Side-chain swaps in a minibinder against the bacterial toxin Y4kP

Target, toxin Y4kP: MKLRWTKRALAEIDAIFAYVSTDSPTAAERLALLIETKVQSLLDHPNLGRPGRVDGTREFVVTGTPYILPYRVRNGRVEILAVLHASQQWPDQL

Starting minibinder, 83 residues: RASSEAEAIAREFREFEERLRRREDDDEDDEDDDDDDDEYDTKVLQLLIVFRRFFARLLKSGGKEEAEKLAQEYRRVFQEVIA

A model of the two together, with the target as the first chain:
Amino acid sequence: MKLRWTKRALAEIDAIFAYVSTDSPTAAERLALLIETKVQSLLDHPNLGRPGRVDGTREFVVTGTPYILPYRVRNGRVEILAVLHASQQWPDQL
Amino acid sequence: RASSEAEAIAREFREFEERLRRREDDDEDDEDDDDDDDEYDTKVLQLLIVFRRFFARLLKSGGKEEAEKLAQEYRRVFQEVIA
């Protein structure tokens, strides 16, 4: 199973790392490692996420963080479509 | 002088960046992987993760100026990649 990140998802995760780094560069480093580890679990088990709001997508909750990864599985690839924060854009209004 | 460790850390990251660019030129268009987006995404994700490690190492070694230079260069490279 291969991994693909869209440009949107890359920009969003980079912004998160930068935000965390202003508080603690070590925390940003640890978050980056955690994201890599959790995404590897998703590659091993592509159906870990729940069915997404958009047809044909799933949503992976990154446990231990407030972040959710909408993704799609096709052609042997897990495609990370975005990186969303669980706060105001999430469950209370969906 | 006091920043010689910081210079070595920054050099190591630049060499990592350079390896990523050379692999991008390595047949990104012809191995019939059909999709330089796959290599692109993998390289960019590694860049993001590795940058955070080197940035933290530079600050821990007292290399604040080197860390800021690295961050500026990283931001330029990242913006070009996602543009």
């Amino acid at each position: 199973m291969k991994l693909r990140w869209t440009k949107r998802a890359l920009a969003e995760i980079d912004a998160i790392f930068a935000y965390v780094s202003t508080d603690s560069p070590t925390a940003a480093e640890r978050l980056a490692l955690l994201i890599e580890t959790k995404v590897q679990s998703l590659l091993d088990h592509p159906n870990l996420g729940r069915p997404g709001r958009v047809d044909g997508t799933r949503e992976f909750v990154v446990t231990g963080t407030p972040y959710i990864l909408p993704y799609r599985v096709r052609n042997g690839r897990v495609e990370i479509l975005a990186v969303l924060h669980a706060s105001q854009q999430w469950p209370d209004q969906l | 002088r006091a920043s010689s460790e910081a210079e070595a850390i920054a050099r190591e990251f630049r060499e990592f960046e350079e390896r990523l660019r050379r692999r991008e030129d390595d047949d990104e268009d012809d191995e019939d992987d059909d999709d330089d987006d796959d290599e692109y995404d993998t390289k960019v994700l590694q860049l993001l993760i590795v940058f955070r490690r080197f940035f933290a190492r530079l600050l821990k070694s007292g290399g604040k100026e080197e860390a800021e230079k690295l961050a500026q260069e990283y931001r330029r490279v990242f913006q070009e990649v996602i543009a």

The target site has a helical face, including K7, L10, D14, F17, P25 and E36, and a strand region, including R4, W5, R72, R74 and R77. The binder lays helices 2 and 3 against the face, while an acidic loop approaches the strands. All structures and binding outcomes here are predicted, not measured. Each trial alters the working design, the best binder so far.

Trial 1. A83→W ranks lower than the starting design. The backbone of the binder's terminal alanine hydrogen-bonds to target K7, whereas tryptophan only grazes that lysine, and binder F78 loses target A11. The bulky ring seems to unsettle this end of the chain.

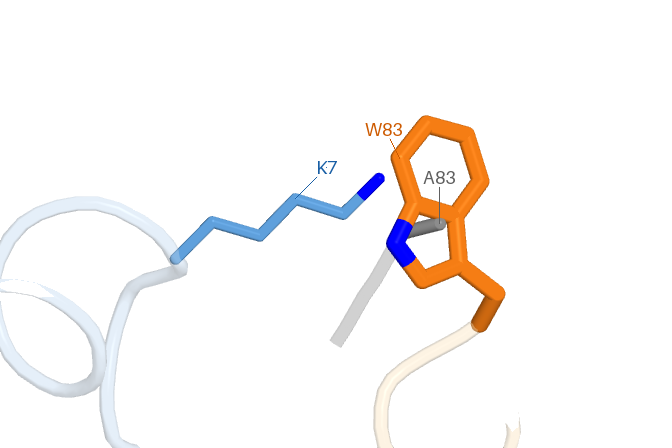
A83→W near target K7, with the old side chain gray, the new one orange and target residues blue. In every panel, a dashed line is a polar contact in that particular model; only those that persist from model to model count as bonds in the text.

Trial 2. I49→M, in helix 2, is predicted to impair binding. Both side chains rest against target A32 and E36, so the contacts do not explain the drop.

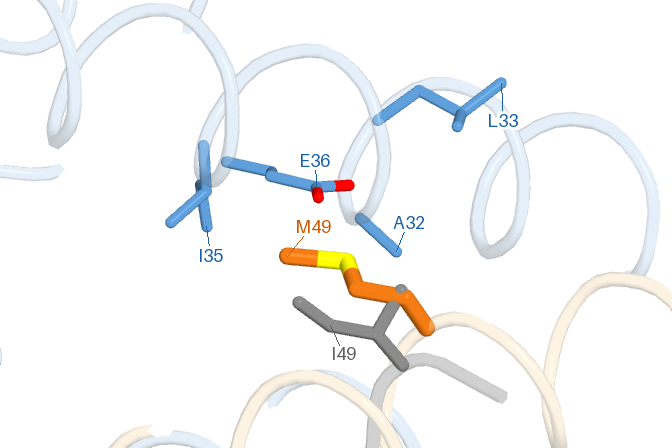
I49→M with target A32, L33, I35 and E36.

Trial 3. E31→S/D35→T/Y74→H ranks higher and becomes the working design. Neither loop position holds a steady target contact before or after. In helix 3, histidine keeps the tyrosine's hydrogen bond to target D14 but gives up its packing there. A smaller polar ring appears sufficient, though no single swap can take the credit.

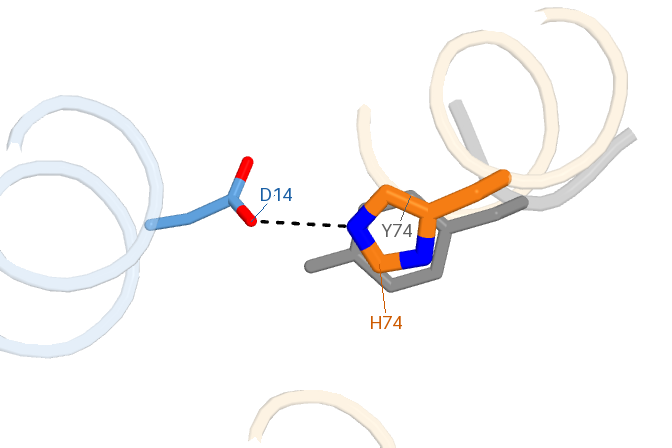
Y74→H with target D14.

Trial 4. D32→S/D34→E/A83→Q is predicted to improve binding and is carried forward. Binder D34 has no steady contact in the working design, while E34 makes a backbone hydrogen bond with target R77. S32 stays uninvolved, and Q83 only brushes target K7, as the alanine now does. The new bond may help, but its contribution is not isolated.

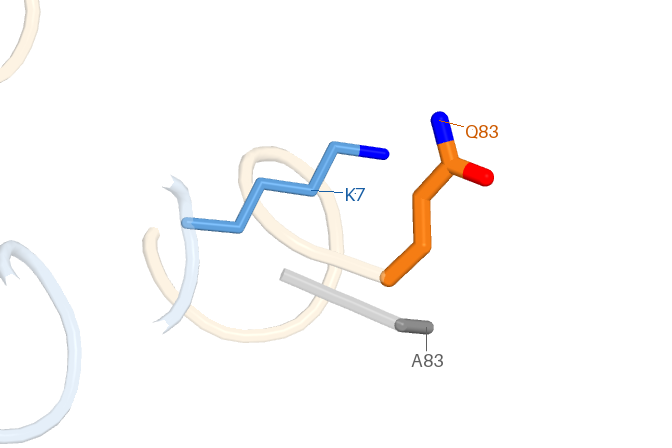
A83→Q with target K7.

Trial 5. L48→Q ranks far lower. This helix 2 leucine lies against target D14 and F17. Glutamine trades that packing for a hydrogen bond to the backbone of target L10, and binder E34 loses its bond to target R77. A polar amide is probably a poor substitute for a nonpolar side chain beside the phenyl ring.

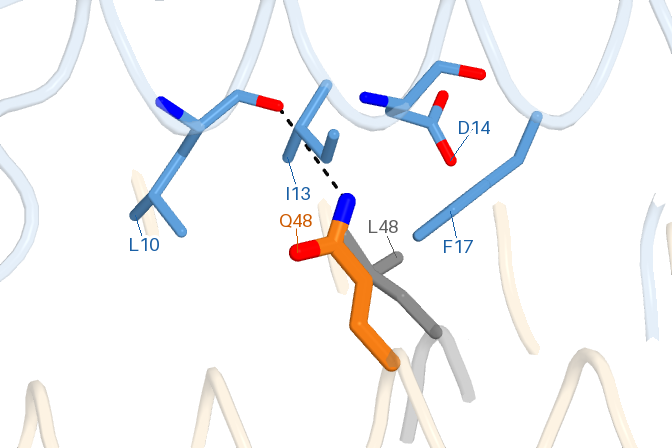
L48→Q with target L10, I13, D14 and F17.

Trial 6. D36→F/D38→E/Q79→A is predicted to impair binding severely. In the loop, F36 gains packing on target R4, but E38 only skims target L3 and R77, where D38 packs and forms a salt bridge with R77. Position 79 in helix 3 makes no steady contact either way. Binder E34, D41 and R52 also lose contacts with target R77, R4 and A28, respectively. Weaker charge pairing with the strands is a plausible cause.

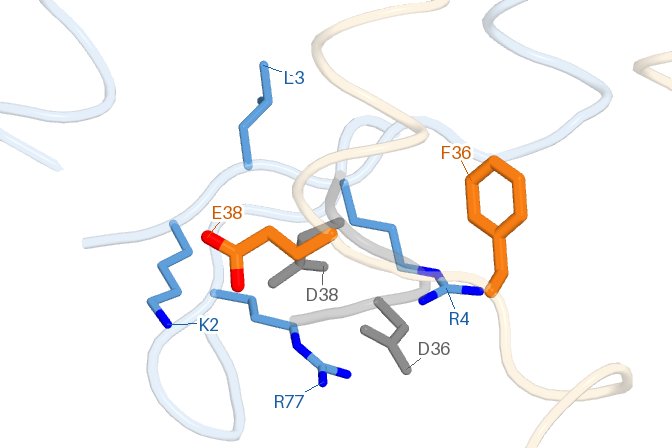
D36→F/D38→E with target K2, L3, R4 and R77.

Trial 7. Y40→F ranks higher and gives the new working design. The loop tyrosine has no steady contact, but phenylalanine settles against target K7 and L10 and pairs its backbone with target W5. Removing the hydroxyl presumably lets the ring sit on this largely nonpolar surface. Nearby, binder D38 releases target R77 and D41 stops packing on target R4. Binder E39 now packs on target R4 and E79, despite sharing the latter's charge, and forms salt bridges with target R72, R74 and R77.

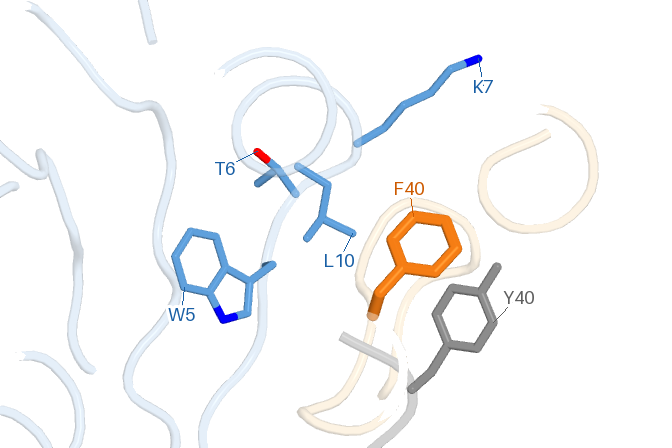
Y40→F with target W5, T6, K7 and L10.

Trial 8. With D36→F/D37→S/R52→Y, the design ranks much lower. F36 finds no steady partner, and S37 just reaches target L3. In helix 2, R52 forms a salt bridge with target D14 and packs on F17 and A18. Tyrosine keeps the packing and extends it to target S21, but offers D14 only hydrogen bonds. The binder shifts, and its E39 leaves target R4 and E79. New contacts from binder L45 to target E36 and Q83 to target K7 apparently do not compensate.

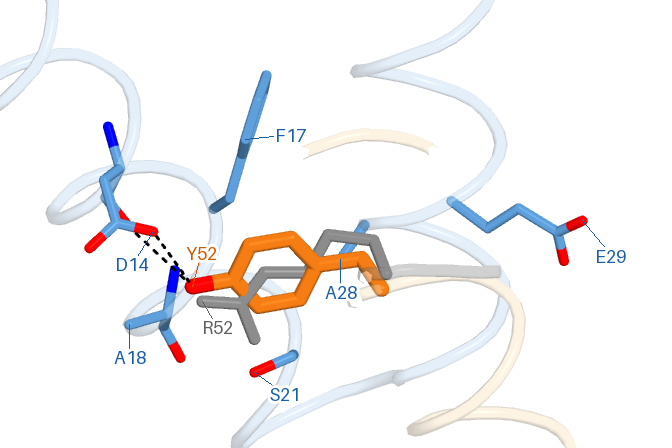
R52→Y with target D14, F17, A18, S21, A28 and E29.

Trial 9. F40→M is expected to impair binding greatly. Methionine holds neither the packing on target K7 and L10 nor the backbone bond to W5. The pose moves, with binder D38 returning to target R77 and E39 leaving target R4 and E79. Since tyrosine also stays disengaged, the position seems to need a ring that is both flat and nonpolar.

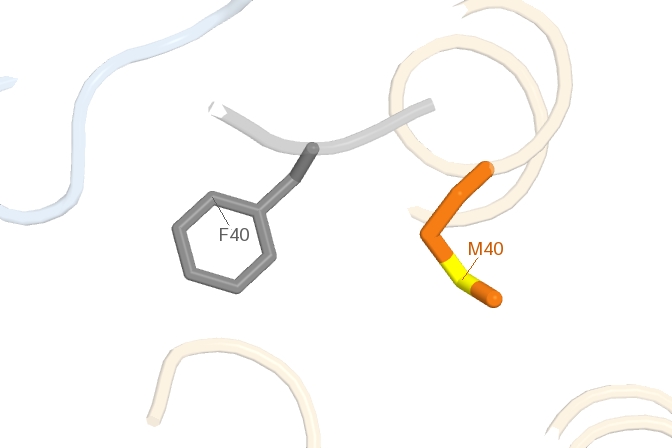
F40→M, with no target residue near enough to draw.

Trial 10. D33→P/D36→F/I82→L ranks far lower. Beforehand, neither loop aspartate has a steady contact, and I82 in helix 3 rests on target K7. The variant cannot be placed confidently on the target, so its contacts offer no explanation.

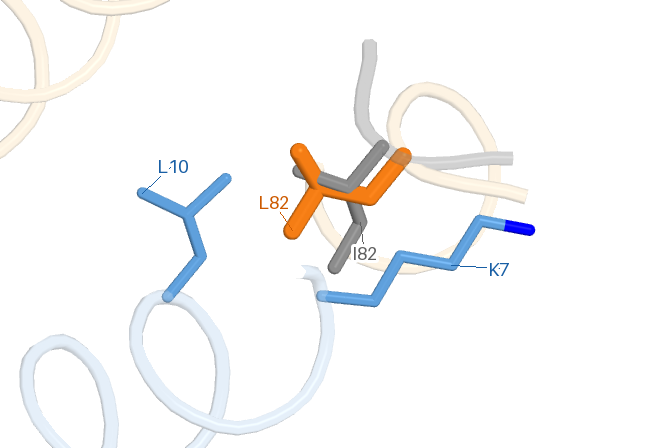
I82→L with target K7 and L10.

Trial 11. For D36→F/R52→Y/I82→L, the prediction is sharply impaired binding. Previously uninvolved position 36 now packs on target R4 and R77, and L82 extends from target K7 to L10 and A11. Y52 lies against target F17 and S21 but loses the arginine's salt bridge to D14. In the shifted pose, binder E39 leaves target E79 and F78 leaves target A11. Added packing does not seem to repay these losses.

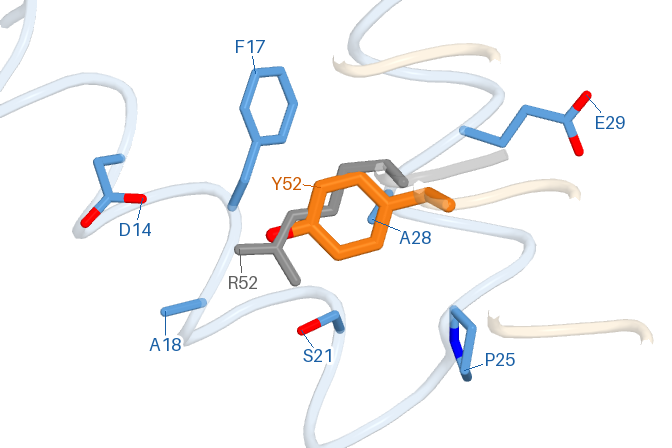
R52→Y with target D14, F17, A18, S21, P25, A28 and E29.

Trial 12. R52→Y alone ranks far lower. Tyrosine covers target F17, A18 and S21, with a hydrogen bond to D14 replacing the salt bridge. Binder R53 gains target L33 and K60 pairs with target E29, while I82 loses target K7. This swap is enough to cause a large drop, probably because a neutral hydroxyl cannot balance the aspartate's charge as arginine does.

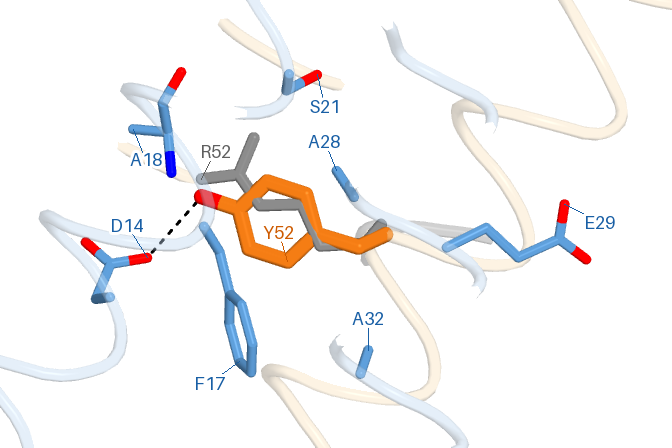
R52→Y with target D14, F17, A18, S21, A28, E29 and A32.

Trial 13. D36→F by itself is predicted to impair binding heavily. The aspartate has no steady contact, whereas phenylalanine lies against target K2, R4 and R77. The binder moves: its D38, D41 and I82 gain packing on target K2, R4 and A11, respectively, but E39 leaves target R4 and E79. Every variant carrying F36 ranks far lower, whether or not the ring finds a partner. The aspartate may shape the loop or provide attraction to the basic strands from a distance.

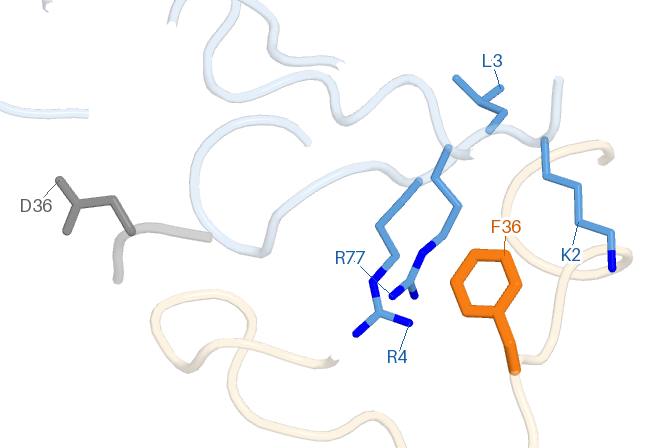
D36→F with target K2, L3, R4 and R77.

Trial 14. E39→Q/F40→L/R53→Y ranks much lower. It removes the charge that pairs with target R72, R74 and R77, the ring on target K7 and L10, and the helix 2 arginine lying against target E29. No reliable arrangement of the complex emerges, and the effects of the swaps cannot be separated.

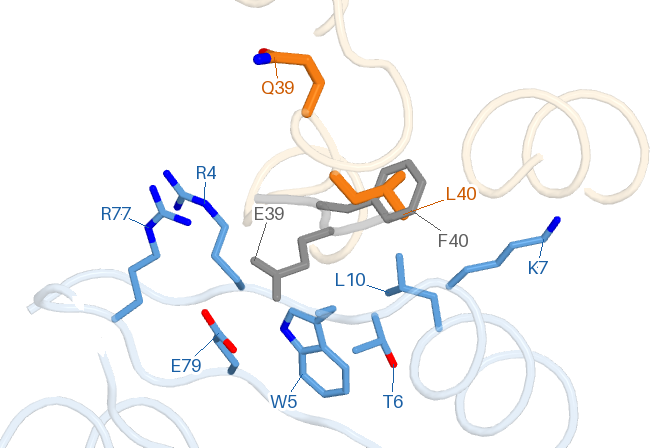
E39→Q/F40→L with target R4, W5, K7, L10, R77 and E79.

Trial 15. A steep predicted impairment follows I49→V/R52→Y/F78→L. V49 keeps target A32 and E36 and adds L33. Y52 contacts target F17, A18, S21 and A28, but no longer D14. In helix 3, L78 retains target D14 while losing the phenylalanine's reach to L10 and A11. As the pose shifts, binder D38 regains its salt bridge to target R77 and E39 leaves target R4 and E79. R52→Y could account for the drop, so the other swaps remain unjudged.

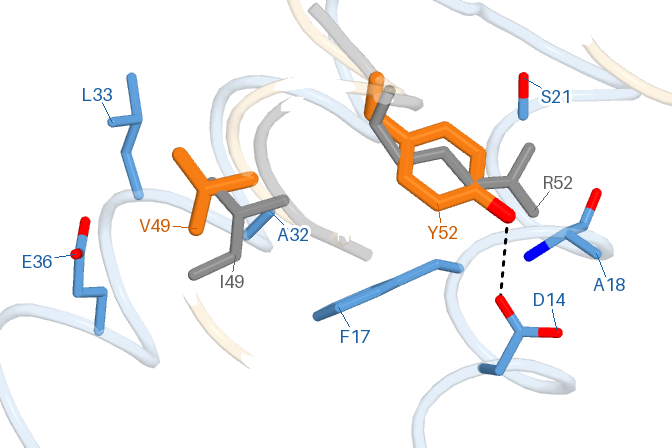
I49→V/R52→Y with target D14, F17, A18, S21, A32, L33 and E36.

Trial 16. V44→M/L48→I/R52→I, all in helix 2, ranks far lower. M44 still rests on target L10, and I48 on target D14 and F17. I52 packs on target F17 and A28 but cannot form a salt bridge with D14. The binder shifts, its D41 gaining target W5 and its E39 leaving target R4 and E79. The missing positive charge is again a likely contributor.

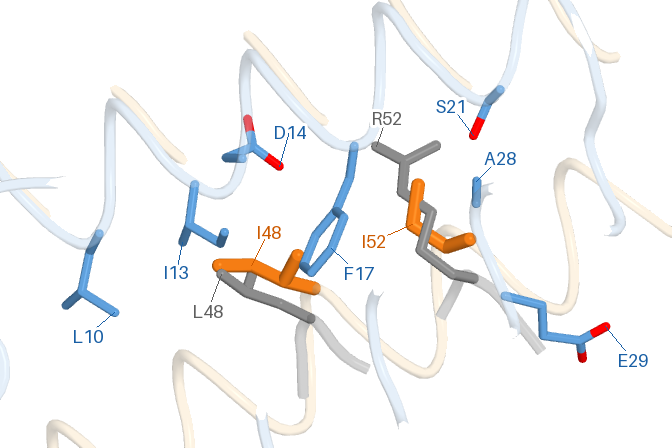
L48→I/R52→I with target L10, I13, D14, F17, S21, A28 and E29.

The best design is the one from trial 7, carrying E31→S/D32→S/D34→E/D35→T/Y40→F/Y74→H/A83→Q. It ranks far higher than the start, and its interface is predicted with confidence.

Final minibinder: RASSEAEAIAREFREFEERLRRREDDDEDDSSDETDDDEFDTKVLQLLIVFRRFFARLLKSGGKEEAEKLAQEHRRVFQEVIQ

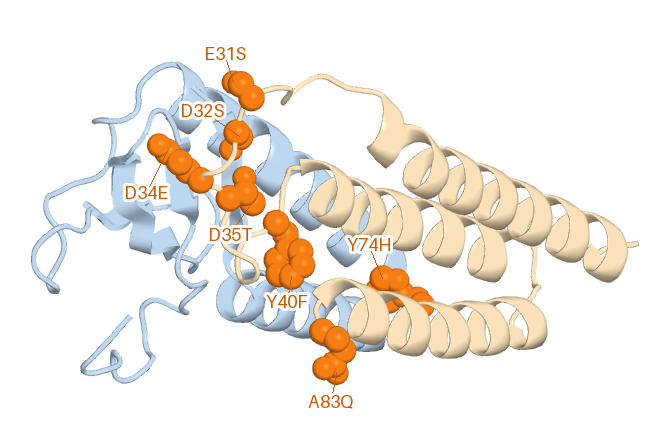
The final complex, with the target pale blue, the binder pale orange and side chains that differ from the start as orange spheres.

Against Y4kP, the predictions favor a binder that combines nonpolar packing with charge pairing. In helix 2, they favor leucine at 48 against target F17, arginine at 52 for target D14, and isoleucine over methionine at 49. Binder V44, L45, F55, A56 and L59 extend the nonpolar contact across target L10, W5 and P25. In helix 3, the best design offers target D14 a hydrogen-bonding ring at 74 and covers target K7, L10 and A11 with F78 and I82.

In the loop, the predictions favor phenylalanine at 40, its backbone paired with target W5, and acidic neighbors, with binder E39 facing target R72, R74 and R77. They disfavor a polar amide at 48, a neutral replacement at 52, tyrosine or methionine at 40, phenylalanine at 36 and tryptophan at 83, even where such swaps add new contacts.